A phenylalanine at the end of a helix, just before a short loop, lay at the heart of the site on this DUF721 domain-containing protein. The binder was a nanobody, and residues in both chains are numbered sequentially.

Target sequence: MKRIKDILNSVIEDIGIKKRVEVAEFVNFAQDFFFRNFGEEITHLFVKKKVLFVGVKSPALRTELQMKKLYLINKVNQEFGKEVIEDIRFIRGK

Starting nanobody: QVQLVESGGGLVQAGGSLRLSCAASGRTSSIVNMGWFRQAPGKERESVAAIQLLIGRTHYADSVKGRFTISRDNSKNTVYLQMNSLKPEDTAVYYCAARVGGYSDYSGGYDYWGQGTQVTVSS

The two are predicted to dock like this:
């Protein structure tokens, strides 16, 4: 039973590693995506529980992006090639 | 790799209207911003209007706000400048410009320029 349990734990760890790598690759992609479109307005990005958080300096731009949220979710996932995120939250930039 | 062709310029009386078009061809998928600039004789080229192609965010020079409208077609390969309530001071060569994306250049530098179209507003 130890050998079967060890094999299962190894498989679970490999799956978890692949997911973490995918999220990191997605964050790098999303950072480039938002920065090339909006430049220095974009201060920071991270993913938490399938939500992409994007820091935006200008309150006006933040509001405009929020109004386009559903379009942007689909656009970012489509250009990445996988549906990694389910939501985007535009937050106050630093 | 990106070519811009302006059209729609001409002679118009003060108070009239013109619609400029800018057709982009080539590697247009890399374009993130398009804009209109103008240059009158003896003056520096100035920004008139710009549009961010991802979400359609627009910007206008104070001198044209409320009179000029920048827009784009559904393909995002053509942008327009609707110029209403034209004044003699609007007389200039109008240039279309495009900025392709990059990691750092938010400074407003434009990478590609059209050859320009003359707009002349008579009194």
């Amino acid at each position: 039973m130890k050998r079967i349990k060890d094999i299962l734990n190894s498989v679970i760890e490999d799956i978890g590693i692949k997911k973490r790598v995918e999220v990191a690759e997605f964050v790098n992609f999303a950072q480039d995506f938002f920065f090339r479109n909006f430049g220095e307005e974009i201060t920071h990005l991270f993913v938490k529980k399938k939500v992409l958080f994007v820091g935006v300096k200008s309150p006006a731009l933040r509001t405009e992006l929020q109004m386009k949220k559903l379009y942007l979710i689909n656009k970012v996932n489509q250009e990445f090639g996988k549906e990694v995120i389910e939501d985007i939250r535009f937050i106050r930039g630093k | 790799q990106v070519q811009l062709v302006e059209s729609g310029g001409g002679l118009v009386q003060a108070g009239g209207s013109l619609r400029l078009s800018c057709a982009a061809s080539g590697r247009t998928s890399s374009i993130v911003n398009m804009g209109w600039f103008r240059q009158a004789p003896g003056k520096e080229r100035e920004s008139v209007a710009a549009i961010q192609l991802l979400i359609g965010r627009t910007h206008y020079a104070d001198s044209v706000k409320g009179r000029f409208t920048i827009s784009r077609d559904n393909s995002k390969n053509t942008v327009y400048l609707q110029m209403n309530s034209l004044k003699p001071e609007d007389t200039a060569v109008y240039y279309c410009a495009a900025r392709v994306g990059g990691y750092s250049d938010y400074s407003g530098g434009y990478d590609y320029w059209g050859q320009g179209t003359q707009v002349t507003v008579s009194s």

Every structure and outcome here was computed, not measured. Each candidate was made by swapping binder residues in the working design, the best so far, and was compared with it. At the start, the binder's CDR2 loop covered that phenylalanine, the target's F38, while CDR1 and CDR3 lay nearby.

## Candidate 1: N33S, L54G, I55N

In CDR1, N33 grazed the target's N37. In CDR2, L54 nestled among target residues F33, N37, F38, Y71, L72 and K75, and I55 rested on F38, L65 and K68. Predicted recognition of the target was far poorer, with no reliable pose. Losing two nonpolar side chains probably hollowed out the interface.

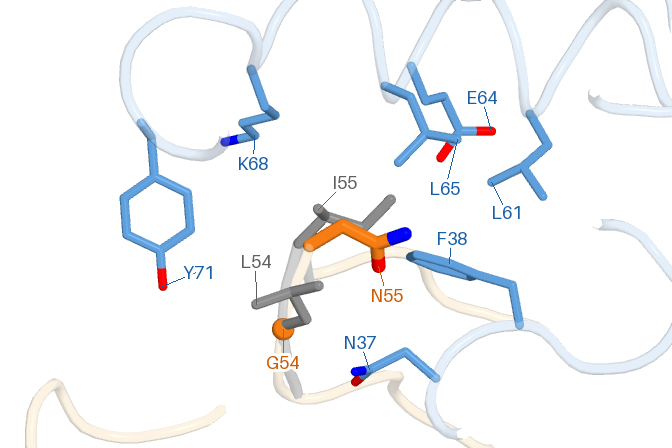
L54G and I55N, overlaid on the earlier pose near target F38, L65 and Y71, with old side chains gray, new ones orange and target residues blue. These views use one predicted model apiece and draw its polar contacts as dashes; the text counts only contacts that most of the models share.

## Candidate 2: Q52L, I55F, G56S

In CDR2, Q52 hydrogen-bonded to the target's N37 and touched F38, I55 also met F38, and G56 had no steady partner. The binder bearing these swaps was predicted to stick far worse and could not be placed confidently. Leucine cannot make glutamine's side-chain hydrogen bonds, and phenylalanine may have been too bulky.

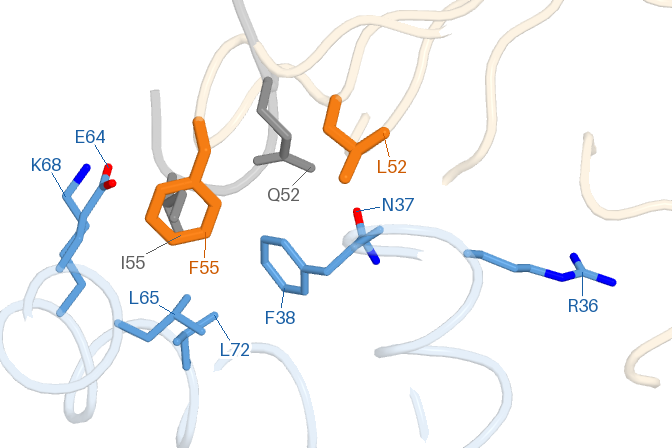
I55F and Q52L near target N37, F38 and L65.

## Candidate 3: L54S, Y106F

L54 lay among the target's aromatic rings, and Y106 in CDR3 lay against the target's G39. The swaps left a much weaker predicted binder with an uncertain pose. The likelier cause was small, polar serine replacing leucine, since Y106F removed only a hydroxyl.

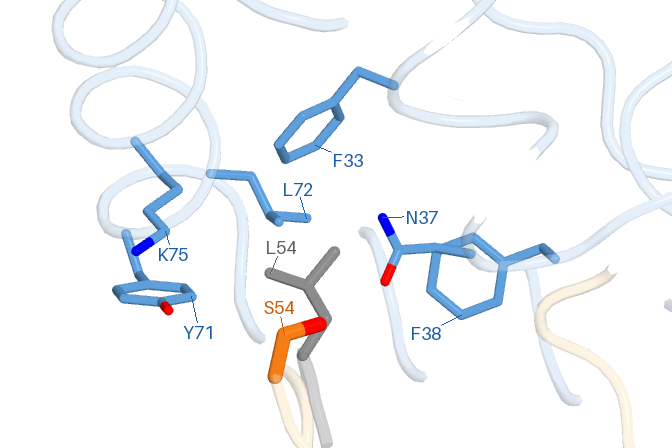
L54S, overlaid on the earlier pose near target F33, F38 and Y71.

## Candidate 4: Q52T, L54M

Q52 and L54 both contacted the target's N37 and F38. In this variant, modelled recognition was far poorer, and no dependable pose emerged. Threonine may have been too short to reach N37, or flexible methionine a poor substitute for branched leucine.

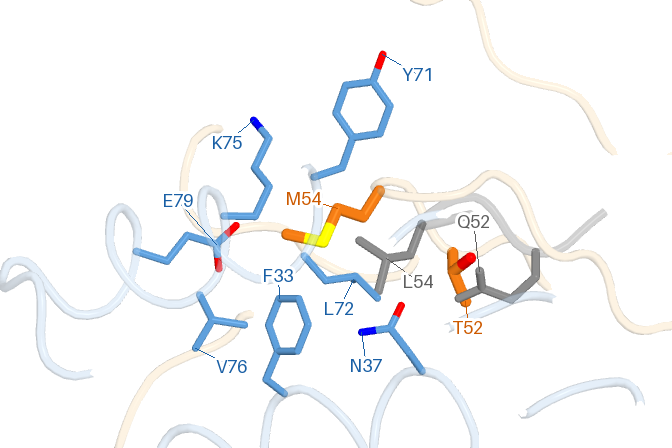
L54M and Q52T near target F33, N37 and Y71.

## Candidate 5: R57Y, Y103K

R57 in CDR2 lay along the target's L61 and formed a salt bridge with E64, while Y103 in CDR3 touched the target's D32. The binder was expected to stick about as well as the working design, which was retained.

Y57 still covered L61 and E64, K103 found no steady partner, and the binder's R99 gained a hydrogen bond to the target's N37 backbone. The salt bridge appeared replaceable.

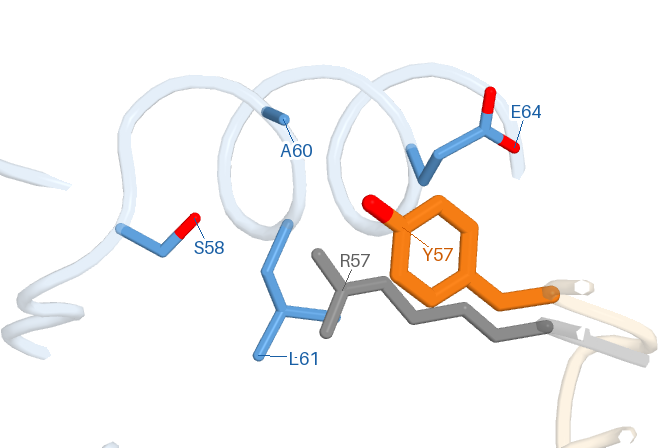
R57Y near target A60, L61 and E64.

## Candidate 6: I55L, R57S, G102T

I55 and R57 lay against the target helix carrying E64 and L65, and G102 in CDR3 skimmed the target's F35 and R36. These swaps left a weaker predicted binder.

L55 kept isoleucine's partners and added E64, S57 hydrogen-bonded to E64, and T102 met G39. However, position 57 no longer covered L61, and the binder's Q52 lost F38 and its bond to the N37 backbone. These losses probably outweighed the gains.

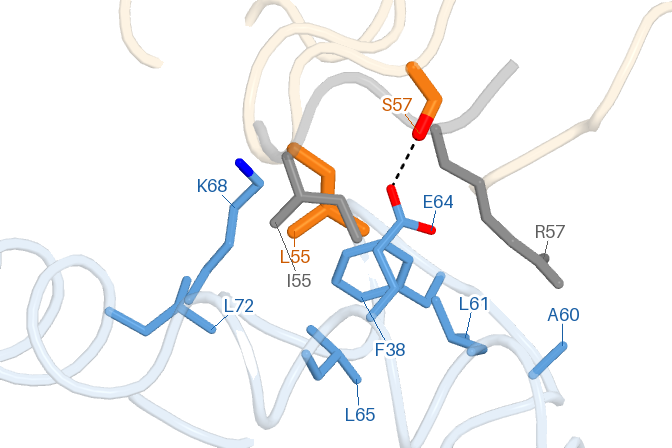
I55L and R57S near target F38, L61 and E64.

## Candidate 7: R57W, Y106R

R57 contacted the target's L61 and E64, and Y106 touched its G39. Predicted recognition was better, and this became the working design.

W57 spread across the target's A60, L61 and E64, the binder's I55 also reached E64, and R106 had no steady contact. The broad indole ring plausibly covered the helix better than arginine, although neither swap was tested alone.

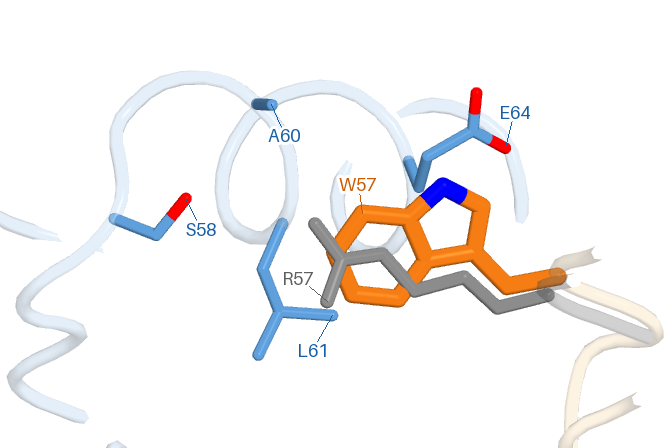
R57W near target A60, L61 and E64.

## Candidate 8: I55N, W57L

I55 now touched target residues F38, E64, L65, K68 and L72, and its backbone hydrogen-bonded to K68. W57 covered A60, L61 and E64. The binder bearing both swaps was predicted to stick far worse, with no trustworthy pose. Asparagine's polar amide probably suited the greasy patch poorly, and leucine offered less surface than tryptophan.

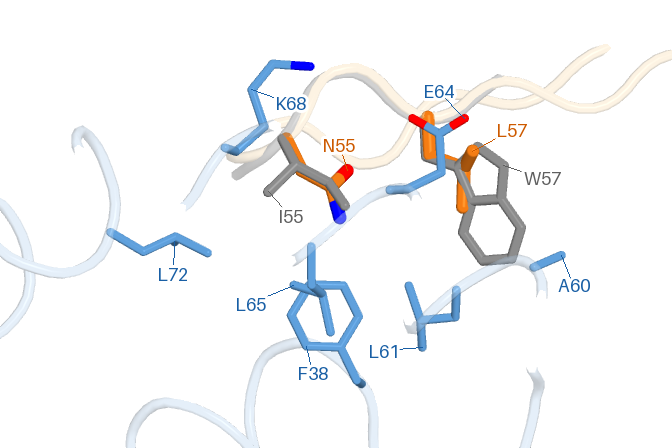
I55N and W57L, overlaid on the earlier pose near target F38, L61 and L65.

## Candidate 9: V32L, N33K, Y103L

In CDR1, V32 rested on the target's N37 and N33 brushed it, while Y103 barely reached the target's F35. The swaps left a weaker binder in the model.

L32 moved to R36, L103 settled against F35, and K33 had no steady partner. The binder's W57 lost A60 and E64, suggesting a costly shift in the pose.

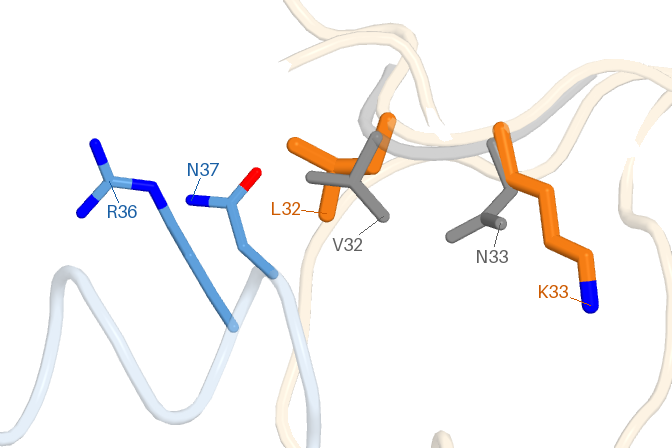
V32L and N33K near target R36 and N37.

## Candidate 10: G102S

G102 only brushed the target's R36. In the G102S variant, predicted recognition was intact, and the working design stayed unchanged. Serine merely skimmed F35 and R36, apparently too lightly to matter.

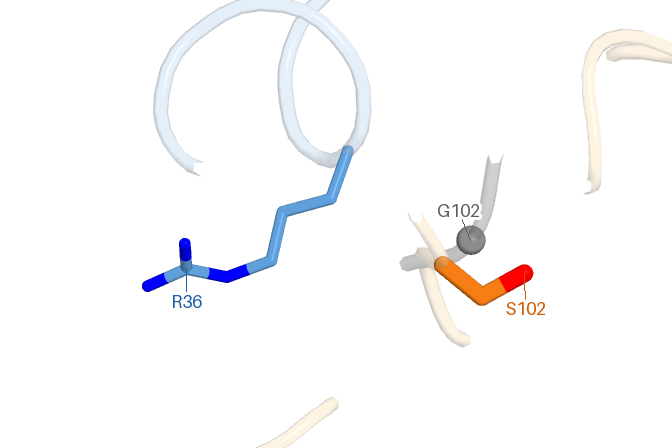
G102S near target R36.

## Candidate 11: Y103K

Y103 made only glancing contact with the target's F35. The binder bearing Y103K was predicted to stick better and became the working design.

K103 lay against F35, and this lone swap accounted for the gain. Lysine's flexible chain may have fitted the ring better, with its charge suiting the target's nearby D32 and E40. Its earlier pairing with R57Y had brought no net gain, so context may matter.

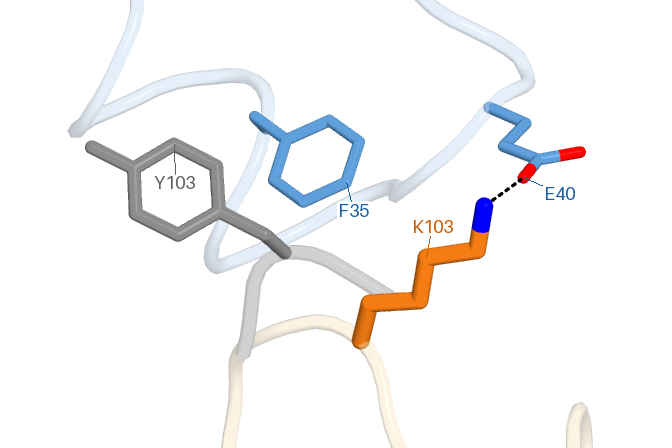
Y103K near target F35 and E40, with the old binder overlaid on the new pose.

## Candidate 12: G56D, G102D, D105R

Neither G56 nor CDR3's D105 had a steady partner, and G102 skimmed the target's F35 and R36. The swaps left a stronger predicted binder, and all three were carried forward.

R105 leaned on F35 and made a backbone-to-backbone hydrogen bond with the target's E40, while neither new aspartate added contact. The binder's I55 and R99 gained hydrogen bonds to the target's K68 and N37, respectively. The loops may have seated better, but no single swap could be credited.

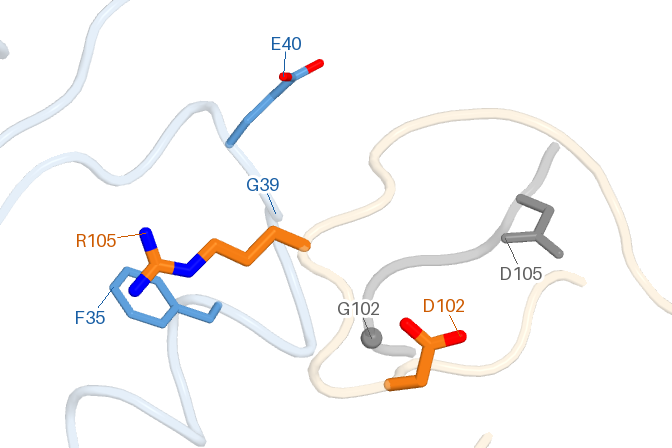
D105R and G102D near target F35, G39 and E40, with the old binder overlaid on the new pose.

## Candidate 13: R99I, K103Y

In CDR3, R99 hydrogen-bonded to the target's N37 backbone, and K103 now formed a salt bridge with the target's D32. Computed recognition was far poorer. Neither replacement held a steady contact, so losing both polar links was the likely cause.

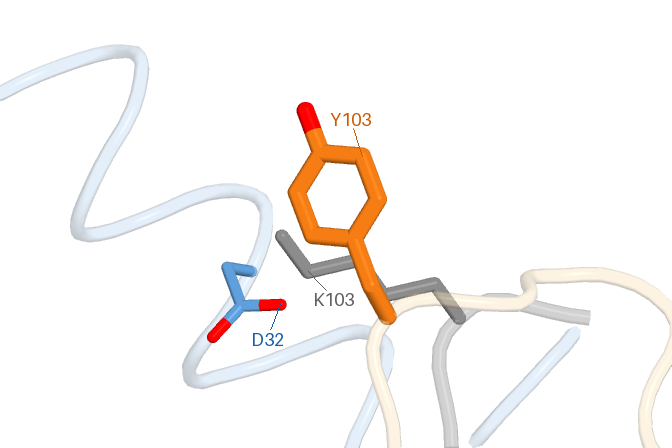
K103Y near target D32.

## Candidate 14: L54K

L54 still sat in the hollow lined by the target's F33, F38, Y71 and L72. The binder bearing L54K was predicted to stick far worse, and its pose was unresolved. This single swap probably forced a charge into a largely nonpolar pocket, beside the target's positive K75.

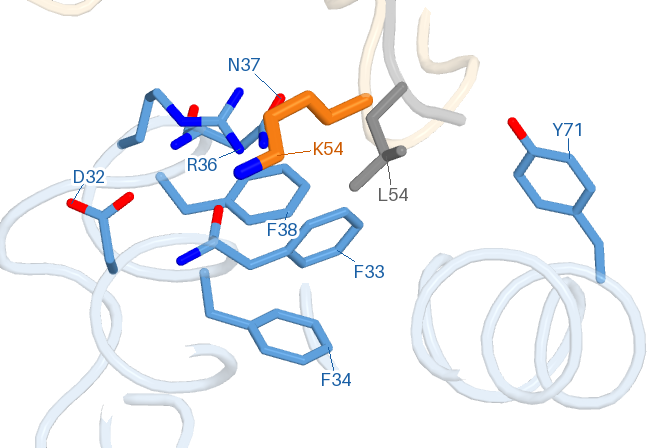
L54K, overlaid on the earlier pose near target F33, F38 and Y71.

## Candidate 15: W57R, G101R, R105D

W57 covered the target's A60, L61 and E64. In CDR3, G101 grazed the target's R36, and R105 engaged F35 and E40. The swaps left a much weaker predicted binder.

R57 restored the E64 salt bridge but lost A60, D105 had no steady contact, and the binder's I55 lost L72. R101 pressed against R36, probably adding repulsion between like charges.

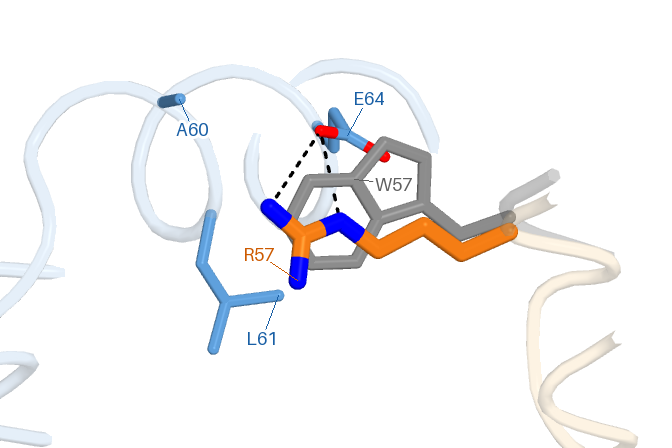
W57R near target A60, L61 and E64.

## Candidate 16: V32T, R99Q, D102Y

V32 touched the target's R36 and N37, R99 bonded to the N37 backbone, and D102 skimmed F35 and R36. Predicted recognition was poorer.

T32 kept valine's contacts, Y102 met F38 and formed a backbone hydrogen bond with R36, and the binder's I55 reached E64. Yet Q99 had no steady partner, and the binder's R105 left F35. Glutamine was perhaps too short to replace arginine.

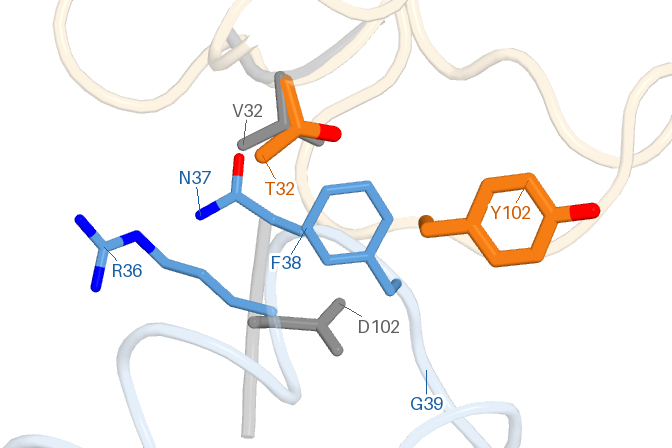
D102Y and V32T near target R36, N37 and F38, with the old binder overlaid on the new pose.

## Candidate 17: W57R, D102G

W57 spanned the target's A60, L61 and E64, while D102 hardly touched F35 and R36. The binder bearing these reversions was expected to stick worse than the working design.

R57 again traded A60 for the E64 salt bridge, and G102 remained marginal. This fitted a preference for tryptophan, although losing aspartate's charge near R36 could also have contributed.

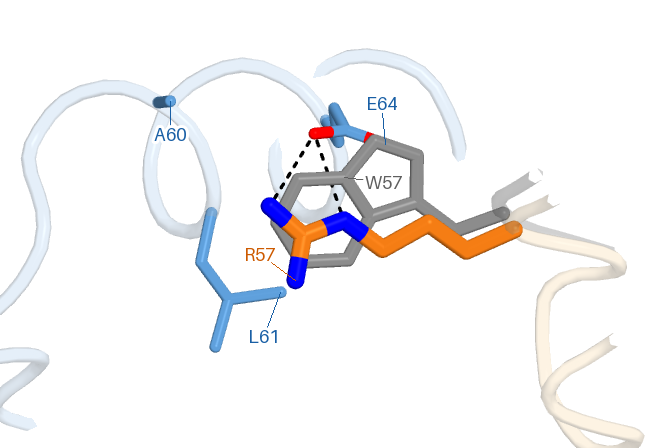
W57R near target A60, L61 and E64.

## Candidate 18: I55N, D102F

I55 lay among the target's F38, L65, K68 and L72, and D102 sat at the fringe by F35 and R36. The swaps left a far weaker predicted binder without a credible pose. Every candidate containing I55N fared this way, which implicated the loss of nonpolar contact, though that swap never appeared alone.

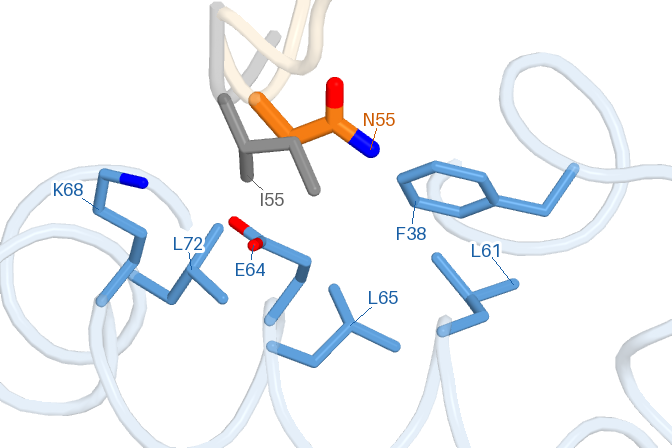
I55N, overlaid on the earlier pose near target F38, L65 and L72.

## Candidate 19: R105G

R105 rested on the target's F35 and bonded to E40 through its backbone. In the R105G variant, predicted recognition was intact, and the working design was kept. Glycine lost F35 but preserved the hydrogen bond, suggesting that the backbone mattered more here than the side chain.

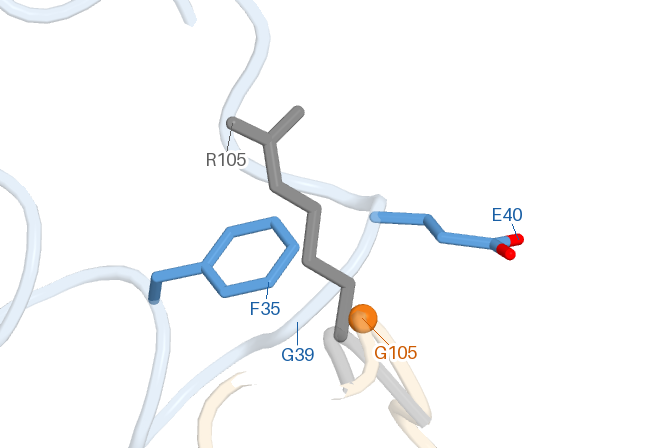
R105G near target F35, G39 and E40.

## What the target wanted

The best design was candidate 12, carrying G56D, R57W, G102D, Y103K, D105R and Y106R. It was predicted to bind far better than the starting nanobody, with a confidently modelled interface.

Final nanobody: QVQLVESGGGLVQAGGSLRLSCAASGRTSSIVNMGWFRQAPGKERESVAAIQLLIDWTHYADSVKGRFTISRDNSKNTVYLQMNSLKPEDTAVYYCAARVGDKSRRSGGYDYWGQGTQVTVSS

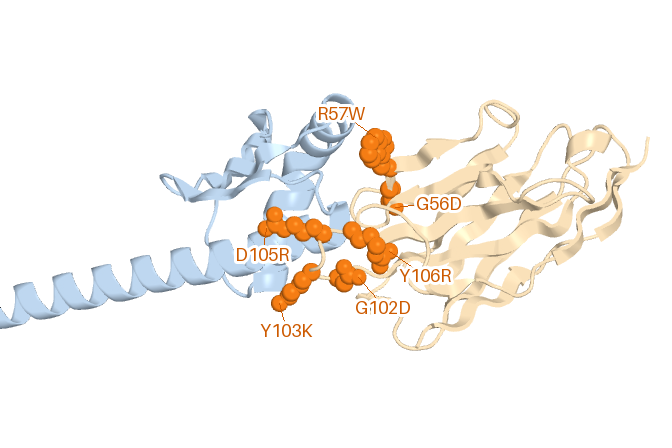
The whole final complex, with the target pale blue, the binder pale orange and side chains that differ from the start as orange spheres.

The predictions favored an interface carried by CDR2: leucine at binder position 54 in the target's aromatic pocket, isoleucine at 55 against F38 and L65, and glutamine at 52 bonding to N37. At 57 they favored a broad tryptophan over the target's A60, L61 and E64, even at the cost of a salt bridge.

In CDR3, they favored lysine at 103 near the target's D32 and F35, and arginine at 99 reaching the N37 backbone. Position 105 accepted arginine or glycine, both bonding to the target's E40 through the backbone, whereas aspartate made no such link.

The predictions argued most clearly against a positive charge at binder position 54. On evidence from combined swaps, they also disfavored small or polar residues at 54 and 55, replacing Q52 or R99, and placing arginine at 101 beside the target's R36.